# Nanobody substitutions against a DUF4440 domain-containing protein

Target, a DUF4440 domain-containing protein or one domain of it: MTAAQLQEHLHSLEERLLHPDREKDRKELTSLLASDFKEFCTSGRIFNINQLSHALQTSSARPATMSHFYVTALGEGAALATYHITTANSTSHHSSIWVQRNNRWQMLFHQGTIAA

Starting nanobody (VHH): QVQLVESGGGMVQPGGSLRLSCAASGFTFDGYYDSWVRRAPGKGPEWVSTINYDGSSISYAESVEGRFTISRDNAKNTLYLQMNSLKPEDTALYYCAKGVDSLGRLLFEYWGQGTQVTVSS

Predicted structure:
């Protein structure tokens, strides 16, 4: 997989997580998360895979768009994705660490920061 | 055990005002974002407004900005939506919801039953 193919692939996975209401089977979204997933939310909560999976199954996201999506390779089977999320009147800056385990890319870590 | 109950809906003429309330009970976690979401007949849910857990950030859908005001009284565990200059297109079932910010988006975990707002002559 080339660097450009990896960027396109991870971008598509992040888009699926951004719009869980578009999934035919939301349970498949859990497969995008590492079992040791951790997120530092802008609210100050720390989520693990169980809390996020439950929320993805039961919640609707507000309208949001992703932009400035870039991937930096961190070595074999590891990548940093950075991007912006824009909602009605706010923008936030995001980073995700993706790892390849068992031939499957999985999100290991995510953190978001509200932009000034 | 947790519960969200909306009230304050009703019928009003165009240009009128209504104040919606959402009473929360049974919640021990206080880091939720509080939101109003509406569903017009035959349409999907439309996000209206959000106030973050400490009140420091408030946002509105473009269609309601300048007319609606979200607020919260933490002592009463009650969320409010003041709706002024109401239009027929504001007719909808209005829900309050509690959510968390996750993966760069607001995910709603709990919903009320809704209160009907009808704007017509």

The site spanned helices, strands and loops of the target. In the starting model, the binder's CDR3 placed Leu103 among target Leu17, Phe37, Leu52, Met107 and His110. Binder Asp101 and Ser102 hydrogen-bonded to target Thr42 and Glu39, respectively, while CDR1 and CDR2 lay against target Arg45 and Ser43.

Residues are numbered sequentially along each chain, without an antibody numbering scheme. Every gain, loss and tie described here, like every structure, was a computational estimate rather than a measurement. Each variant was compared with the reference, meaning the best design up to that point.

## 1. E109I

The CDR3 substitution E109I came out about level with the starting design in the prediction and was not kept. Binder Glu109 had formed a salt bridge with target Arg45, whereas isoleucine rested against target Ala55. Binder Asp101 also gained hydrogen bonds to target Ser43, so the new contacts may have offset the lost charge pair.

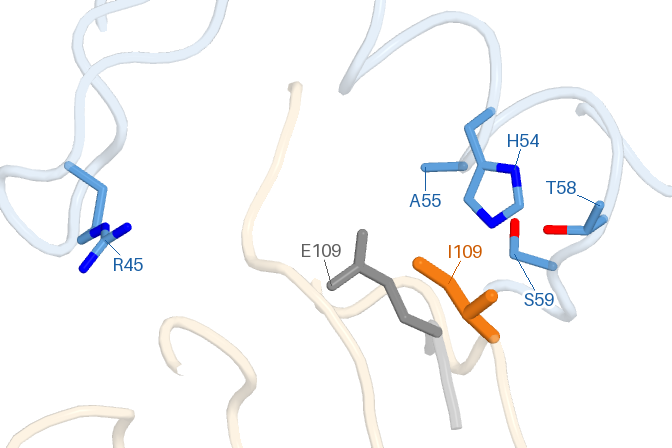
E109I, with the old side chain in gray, the new one in orange, and target residues including Arg45 and Ala55 in blue. Only one of the repeated predictions is pictured each time, with dashes for its possible hydrogen bonds; the text follows the consensus of the predictions, so the two can differ.

## 2. G104Q

With G104Q in CDR3, the variant came out far behind in the prediction and was dropped. Binder Gly104 had only grazed target Ile85, His94 and His110, and the glutamine variant could not be placed reliably. There may have been little room for a side chain, or the loop may have needed glycine's backbone freedom.

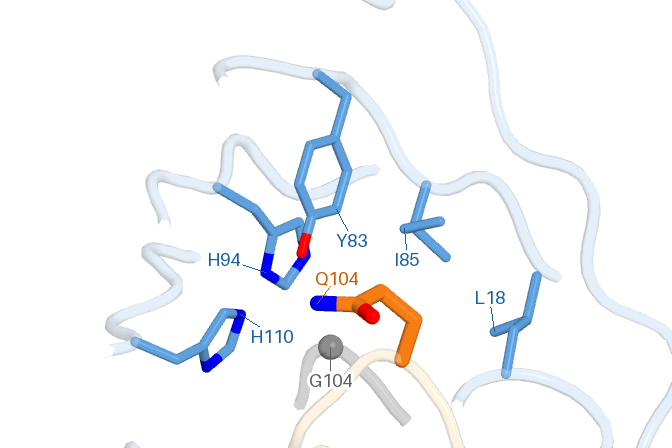
G104Q beside target Ile85, His94 and His110.

## 3. R105V

The prediction put R105V, also in CDR3, roughly even with the reference, which stayed unchanged. Binder Arg105 had lain against target Leu18 and hydrogen-bonded to its backbone. Valine kept the packing without the bond, suggesting that this bond contributed little in the starting design.

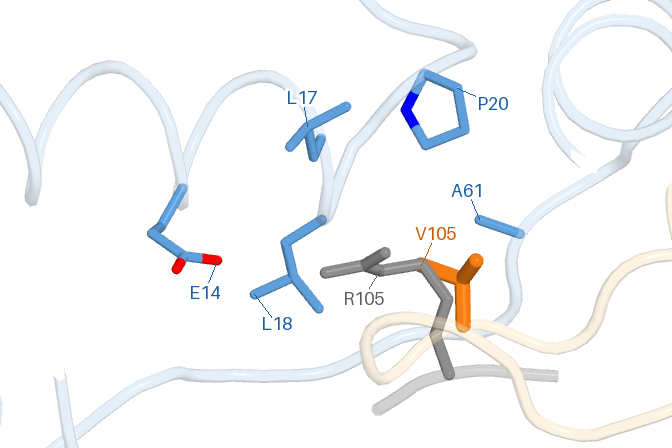
R105V with target Leu17, Leu18 and Pro20.

## 4. F108S

F108S came out behind in the prediction and was set aside. In the binder's CDR3, Phe108 had made only glancing contact with target Thr58, Ser59 and Ser60, and the serine variant had no dependable placement. Such light contacts did not explain the loss, although the ring may have supported the loop's shape.

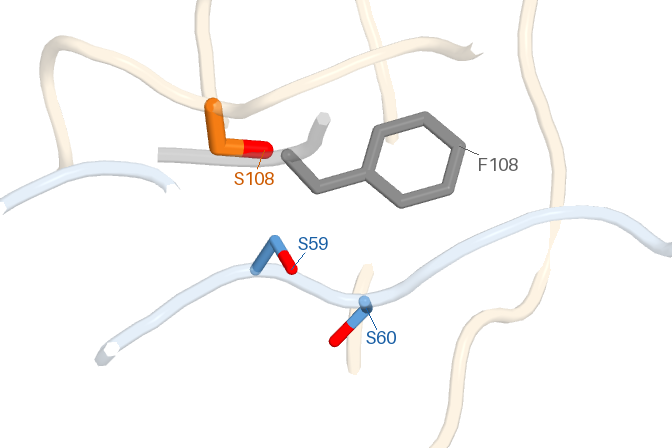
F108S near target Ser59 and Ser60.

## 5. Y33V

In CDR1, Y33V left the variant behind in the prediction, so tyrosine stayed. Binder Tyr33 had brushed target Thr42, Ser43 and Ile114, and with valine the arrangement of the complex was uncertain. A short, branched side chain may have been unable to fill the space occupied by the aromatic ring.

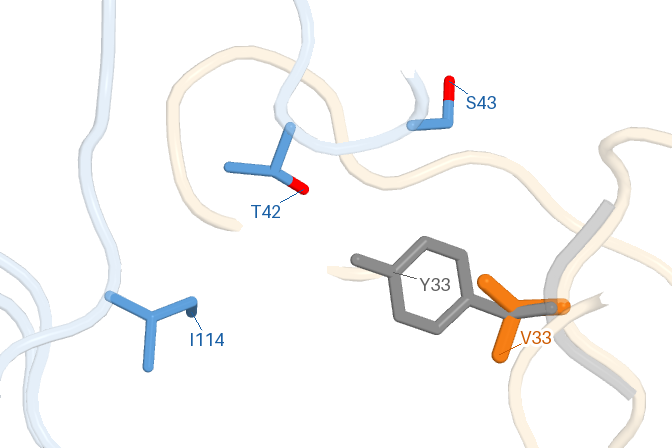
Y33V with target Thr42, Ser43 and Ile114.

## 6. Y53H

The CDR2 substitution Y53H came out ahead in the prediction, and this variant became the reference. Binder Tyr53 had rested on target Ser43, while histidine made no consistent contact with the target. No new interaction accounted for the gain, though a smaller ring may have been easier to accommodate beside this target loop.

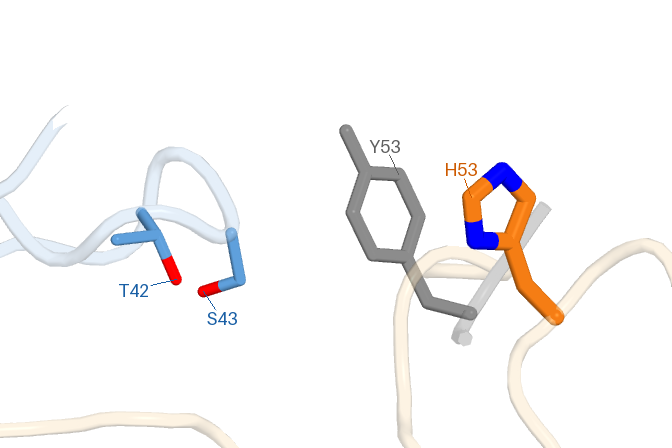
Y53H beside target Thr42 and Ser43.

## 7. R105Y

Made on the His53 reference, R105Y fell behind in the prediction and was discarded. In this reference, binder Arg105 hydrogen-bonded to the backbones of target Leu18, Ser60 and Arg62, touched target Leu18 and Pro20, and paired with target Asp21. The tyrosine variant yielded no trustworthy binding geometry. A rigid, neutral ring probably fitted poorly where flexible arginine and, earlier, compact valine had been accepted.

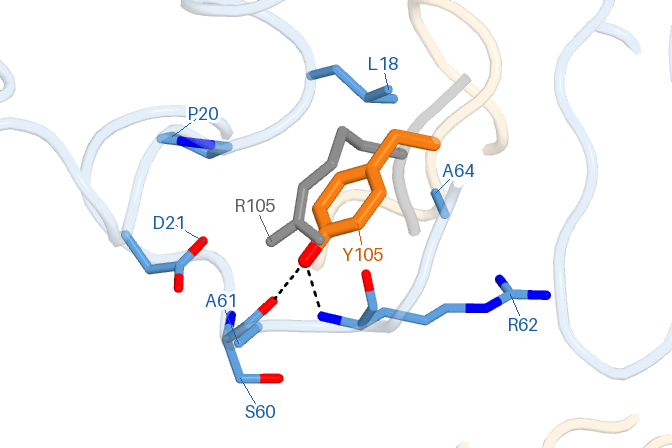
R105Y among target Leu18, Pro20, Asp21, Ser60 and Arg62.

## 8. F29I

F29I in CDR1 moved the design ahead in the prediction and was carried forward alongside Y53H. Binder Phe29 had leaned on target Ser43 and Arg45, but isoleucine had no persistent target partner. Elsewhere, binder Ser57 met target Ile114, and binder Glu65 and the backbone of binder Tyr60 hydrogen-bonded to target Asn89. Removing the ring may have let the nanobody settle differently on the site.

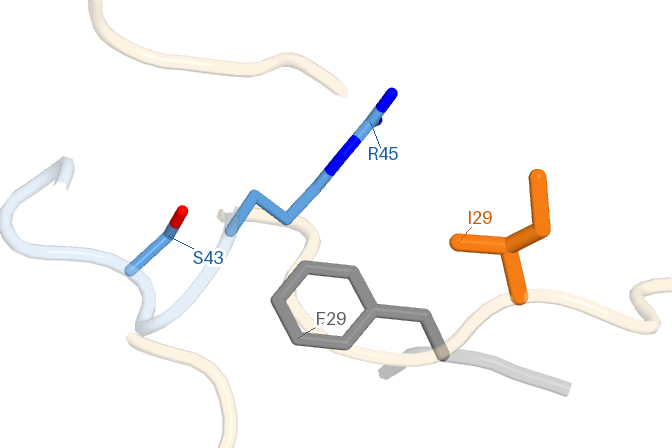
F29I with target Ser43 and Arg45.

## 9. I29D

At the same position, I29D came out far behind in the prediction, and isoleucine was retained. Aspartate formed a salt bridge with target Arg45 where isoleucine had made no lasting contact. However, binder Trp47, Ser57 and Glu65 lost their respective contacts with target Ala88, Ile114 and Asn89. The new charge pair may have drawn the binder into a poorer overall fit.

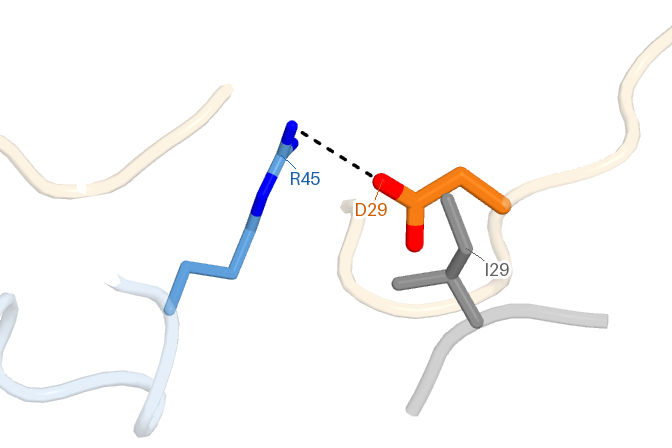
I29D and target Arg45.

## 10. L106Q

The variant carrying L106Q in CDR3 finished far behind the reference in the prediction and was rejected. Binder Leu106 had nestled against target Ala61 and Arg62, with a backbone-to-backbone hydrogen bond to Ala61. Glutamine only skimmed target Ser60 and Arg62, and binder Tyr33 and Ser57 lost contacts too, despite gains at binder Tyr32 and Arg105. A polar amide apparently could not seat this stretch of CDR3 as leucine had.

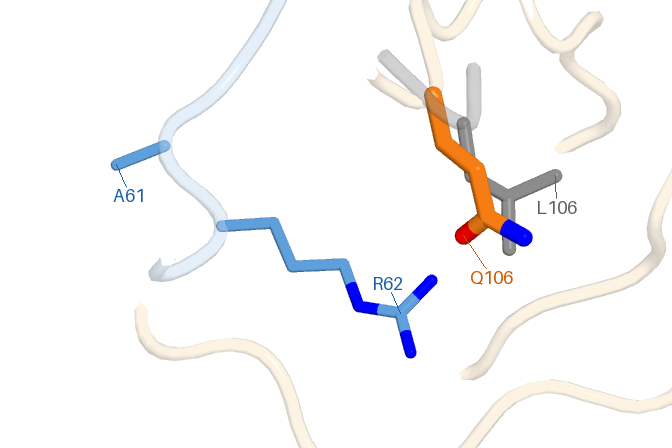
L106Q beside target Ala61 and Arg62.

## 11. L106M

L106M came out behind in the prediction, leaving leucine in place. Methionine preserved the packing against target Arg62 but lost the contacts with target Ala61, making a backbone hydrogen bond to target Ser60 instead. The setback was smaller than with glutamine, which suggested that both nonpolar character and leucine's branched shape mattered.

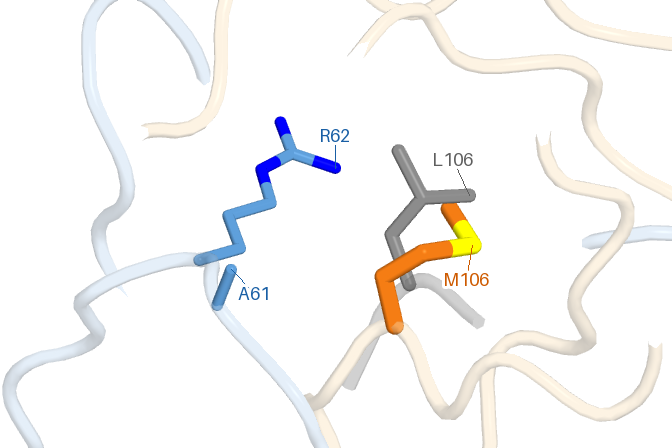
L106M with target Ala61 and Arg62.

## 12. R105E

The charge reversal R105E put the variant far behind in the prediction and was not adopted. Binder Arg105, though near the like charge of target Arg26, had contacted target Leu18 and Pro20 and hydrogen-bonded to target Ser60 and the backbones of target Ala55 and Thr58. Glutamate kept only the Pro20 contact. Since valine had been tolerated earlier without such bonds, placing a negative charge near backbone carbonyls probably added to the cost.

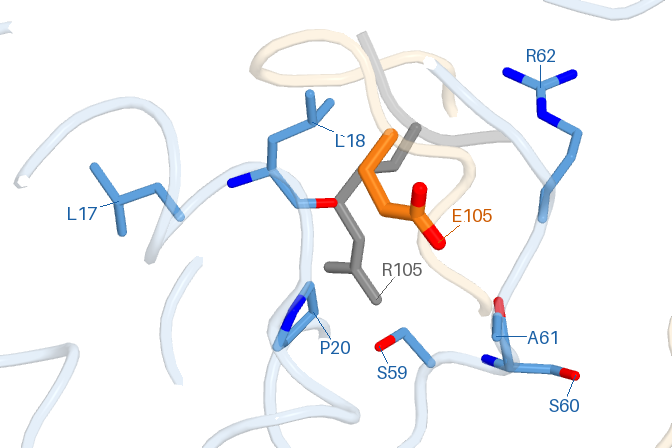
R105E among target Leu18, Pro20, Ser60 and Arg62.

## 13. L107I

With L107I in CDR3, the design came out ahead in the prediction and became the new reference. Binder Leu107 had touched target Ala55 and Thr58, while isoleucine touched only Thr58, and binder Tyr60 and Val100 also lost contacts. These changes did not explain the gain. Branching closer to the backbone may have favored a suitable loop conformation.

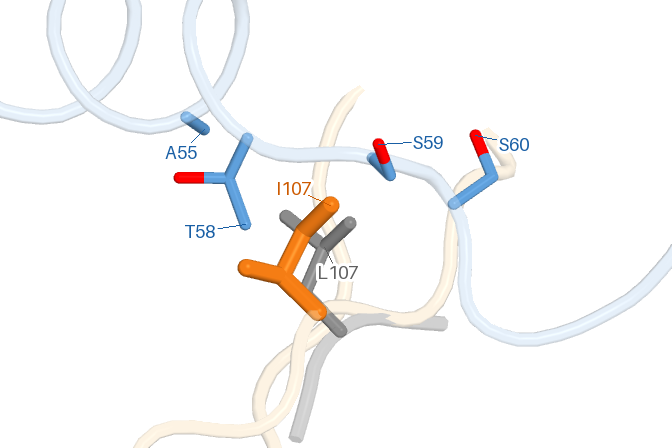
L107I near target Ala55, Thr58, Ser59 and Ser60.

## 14. H53Y

Restoring the original CDR2 residue through H53Y set the design behind in the prediction, so histidine remained. Binder His53 had been in marginal contact with target Ser43, and tyrosine only grazed target Thr42, Ser43 and Ile114. The contacts offered little explanation, but the preference for histidine had now appeared in two sequence backgrounds.

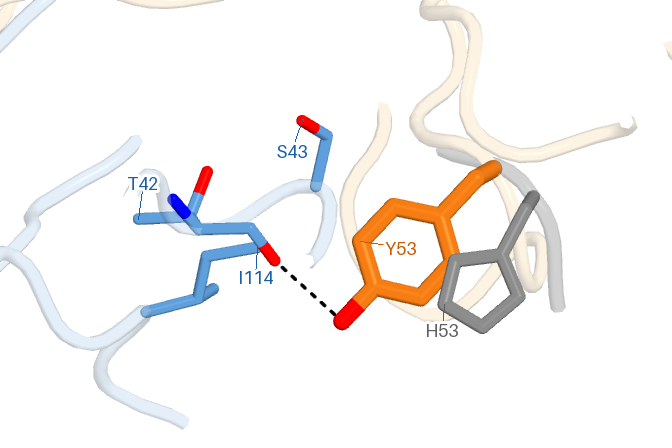
H53Y with target Thr42, Ser43 and Ile114.

## 15. L106D

The prediction placed L106D far behind the reference, and the substitution was dropped. Aspartate stayed against target Arg62 and formed a salt bridge with it. As with methionine, however, the contacts with target Ala61 gave way to a backbone hydrogen bond to target Ser60. A complementary charge appeared unable to replace leucine's nonpolar fit and backbone pairing.

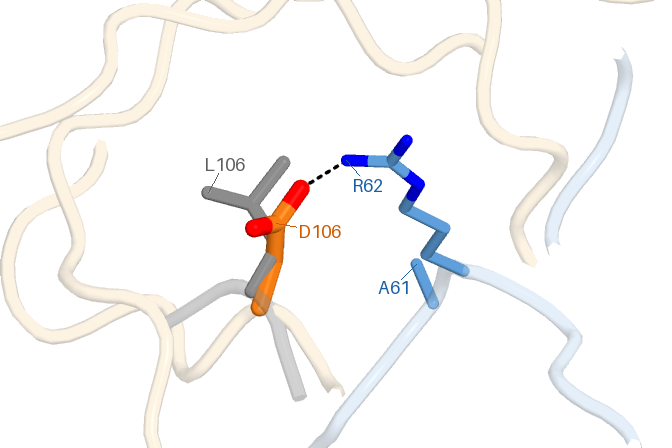
L106D alongside target Ala61 and Arg62.

## 16. D30G

D30G in CDR1 came out ahead in the prediction and joined the reference. Neither aspartate nor glycine contacted the target consistently. Next door, however, binder Gly31 gained a backbone-to-backbone hydrogen bond with target Ser43, while binder Tyr33 packed against target Thr42 and binder Val100 against target Arg45. Added flexibility or removal of the charge may have let CDR1 approach more closely.

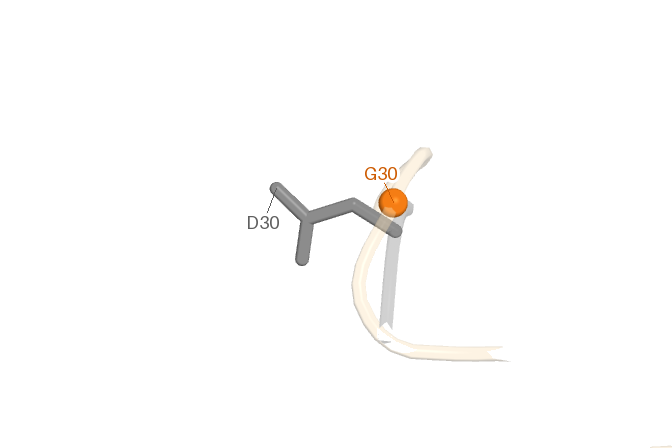
D30G, with no target residue near enough to be drawn.

## 17. E109Q

E109Q in CDR3 ended in a near tie in the prediction, and the reference kept glutamate. Glutamine gave up the salt bridge to target Arg45 and found no stable partner. Binder Gly31 and Tyr32 engaged that arginine instead, while CDR1 lost contacts with target Thr42 and Ser43. As with E109I, the salt bridge appeared replaceable.

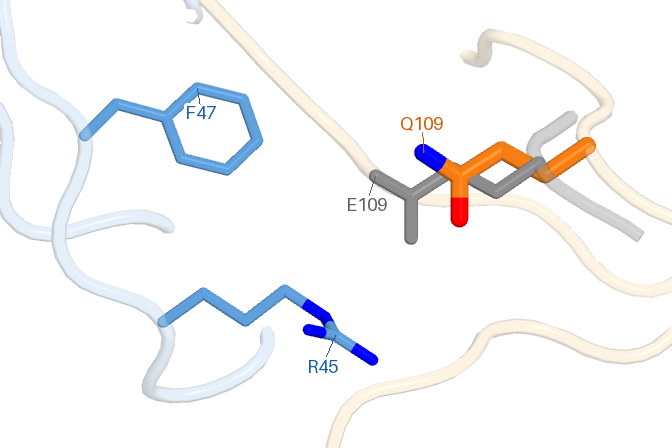
E109Q beside target Arg45 and Phe47.

## The resulting design

The best design combined F29I, D30G, Y53H and L107I. It came out far ahead of the starting nanobody in the prediction, and its interface was modelled with confidence.

Final sequence: QVQLVESGGGMVQPGGSLRLSCAASGFTIGGYYDSWVRRAPGKGPEWVSTINHDGSSISYAESVEGRFTISRDNAKNTLYLQMNSLKPEDTALYYCAKGVDSLGRLIFEYWGQGTQVTVSS

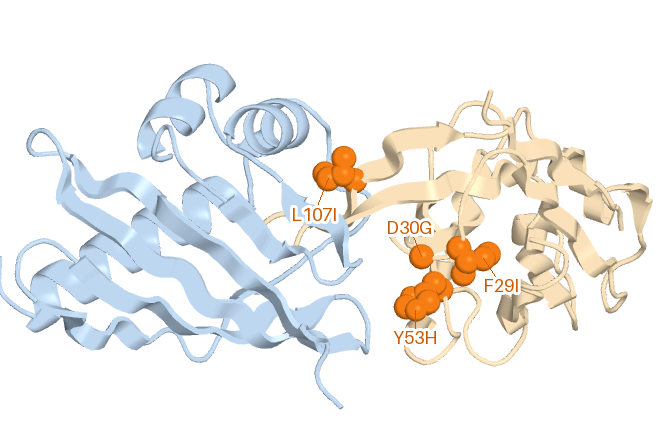
The whole final complex, with the target in pale blue, the binder in pale orange and side chains that differ from the start as orange spheres.

## What this target wants from a binder

The predictions favored an interface carried mainly by CDR3. Binder Leu103 occupied the largely nonpolar patch of target Leu17, Leu52, Met107 and His110, while binder Asp101 and Ser102 supplied hydrogen bonds around target Glu39, Thr42 and Ser43. These positions were never varied, so their roles rested on modelled contacts alone.

Among the tested CDR3 positions, the predictions favored glycine at 104, leucine at 106 against target Ala61 and Arg62, isoleucine at 107 and phenylalanine at 108. Arginine suited position 105, although valine was tolerated in the starting design. Position 109 accepted glutamate, isoleucine or glutamine.

In CDR1 and CDR2, the preferences were isoleucine at 29, glycine at 30, tyrosine at 33 and histidine at 53. Smaller side chains at 29, 30 and 53 seemed to help indirectly, as none made firm target contact itself.

The substitutions to avoid most, according to the predictions, were glutamine at binder position 104, glutamate at 105, polar or acidic residues at 106 and aspartate at 29. Salt bridges to the target's arginines were a poor guide: the aspartates that paired with Arg45 and Arg62 both came with lost contacts elsewhere and large predicted setbacks.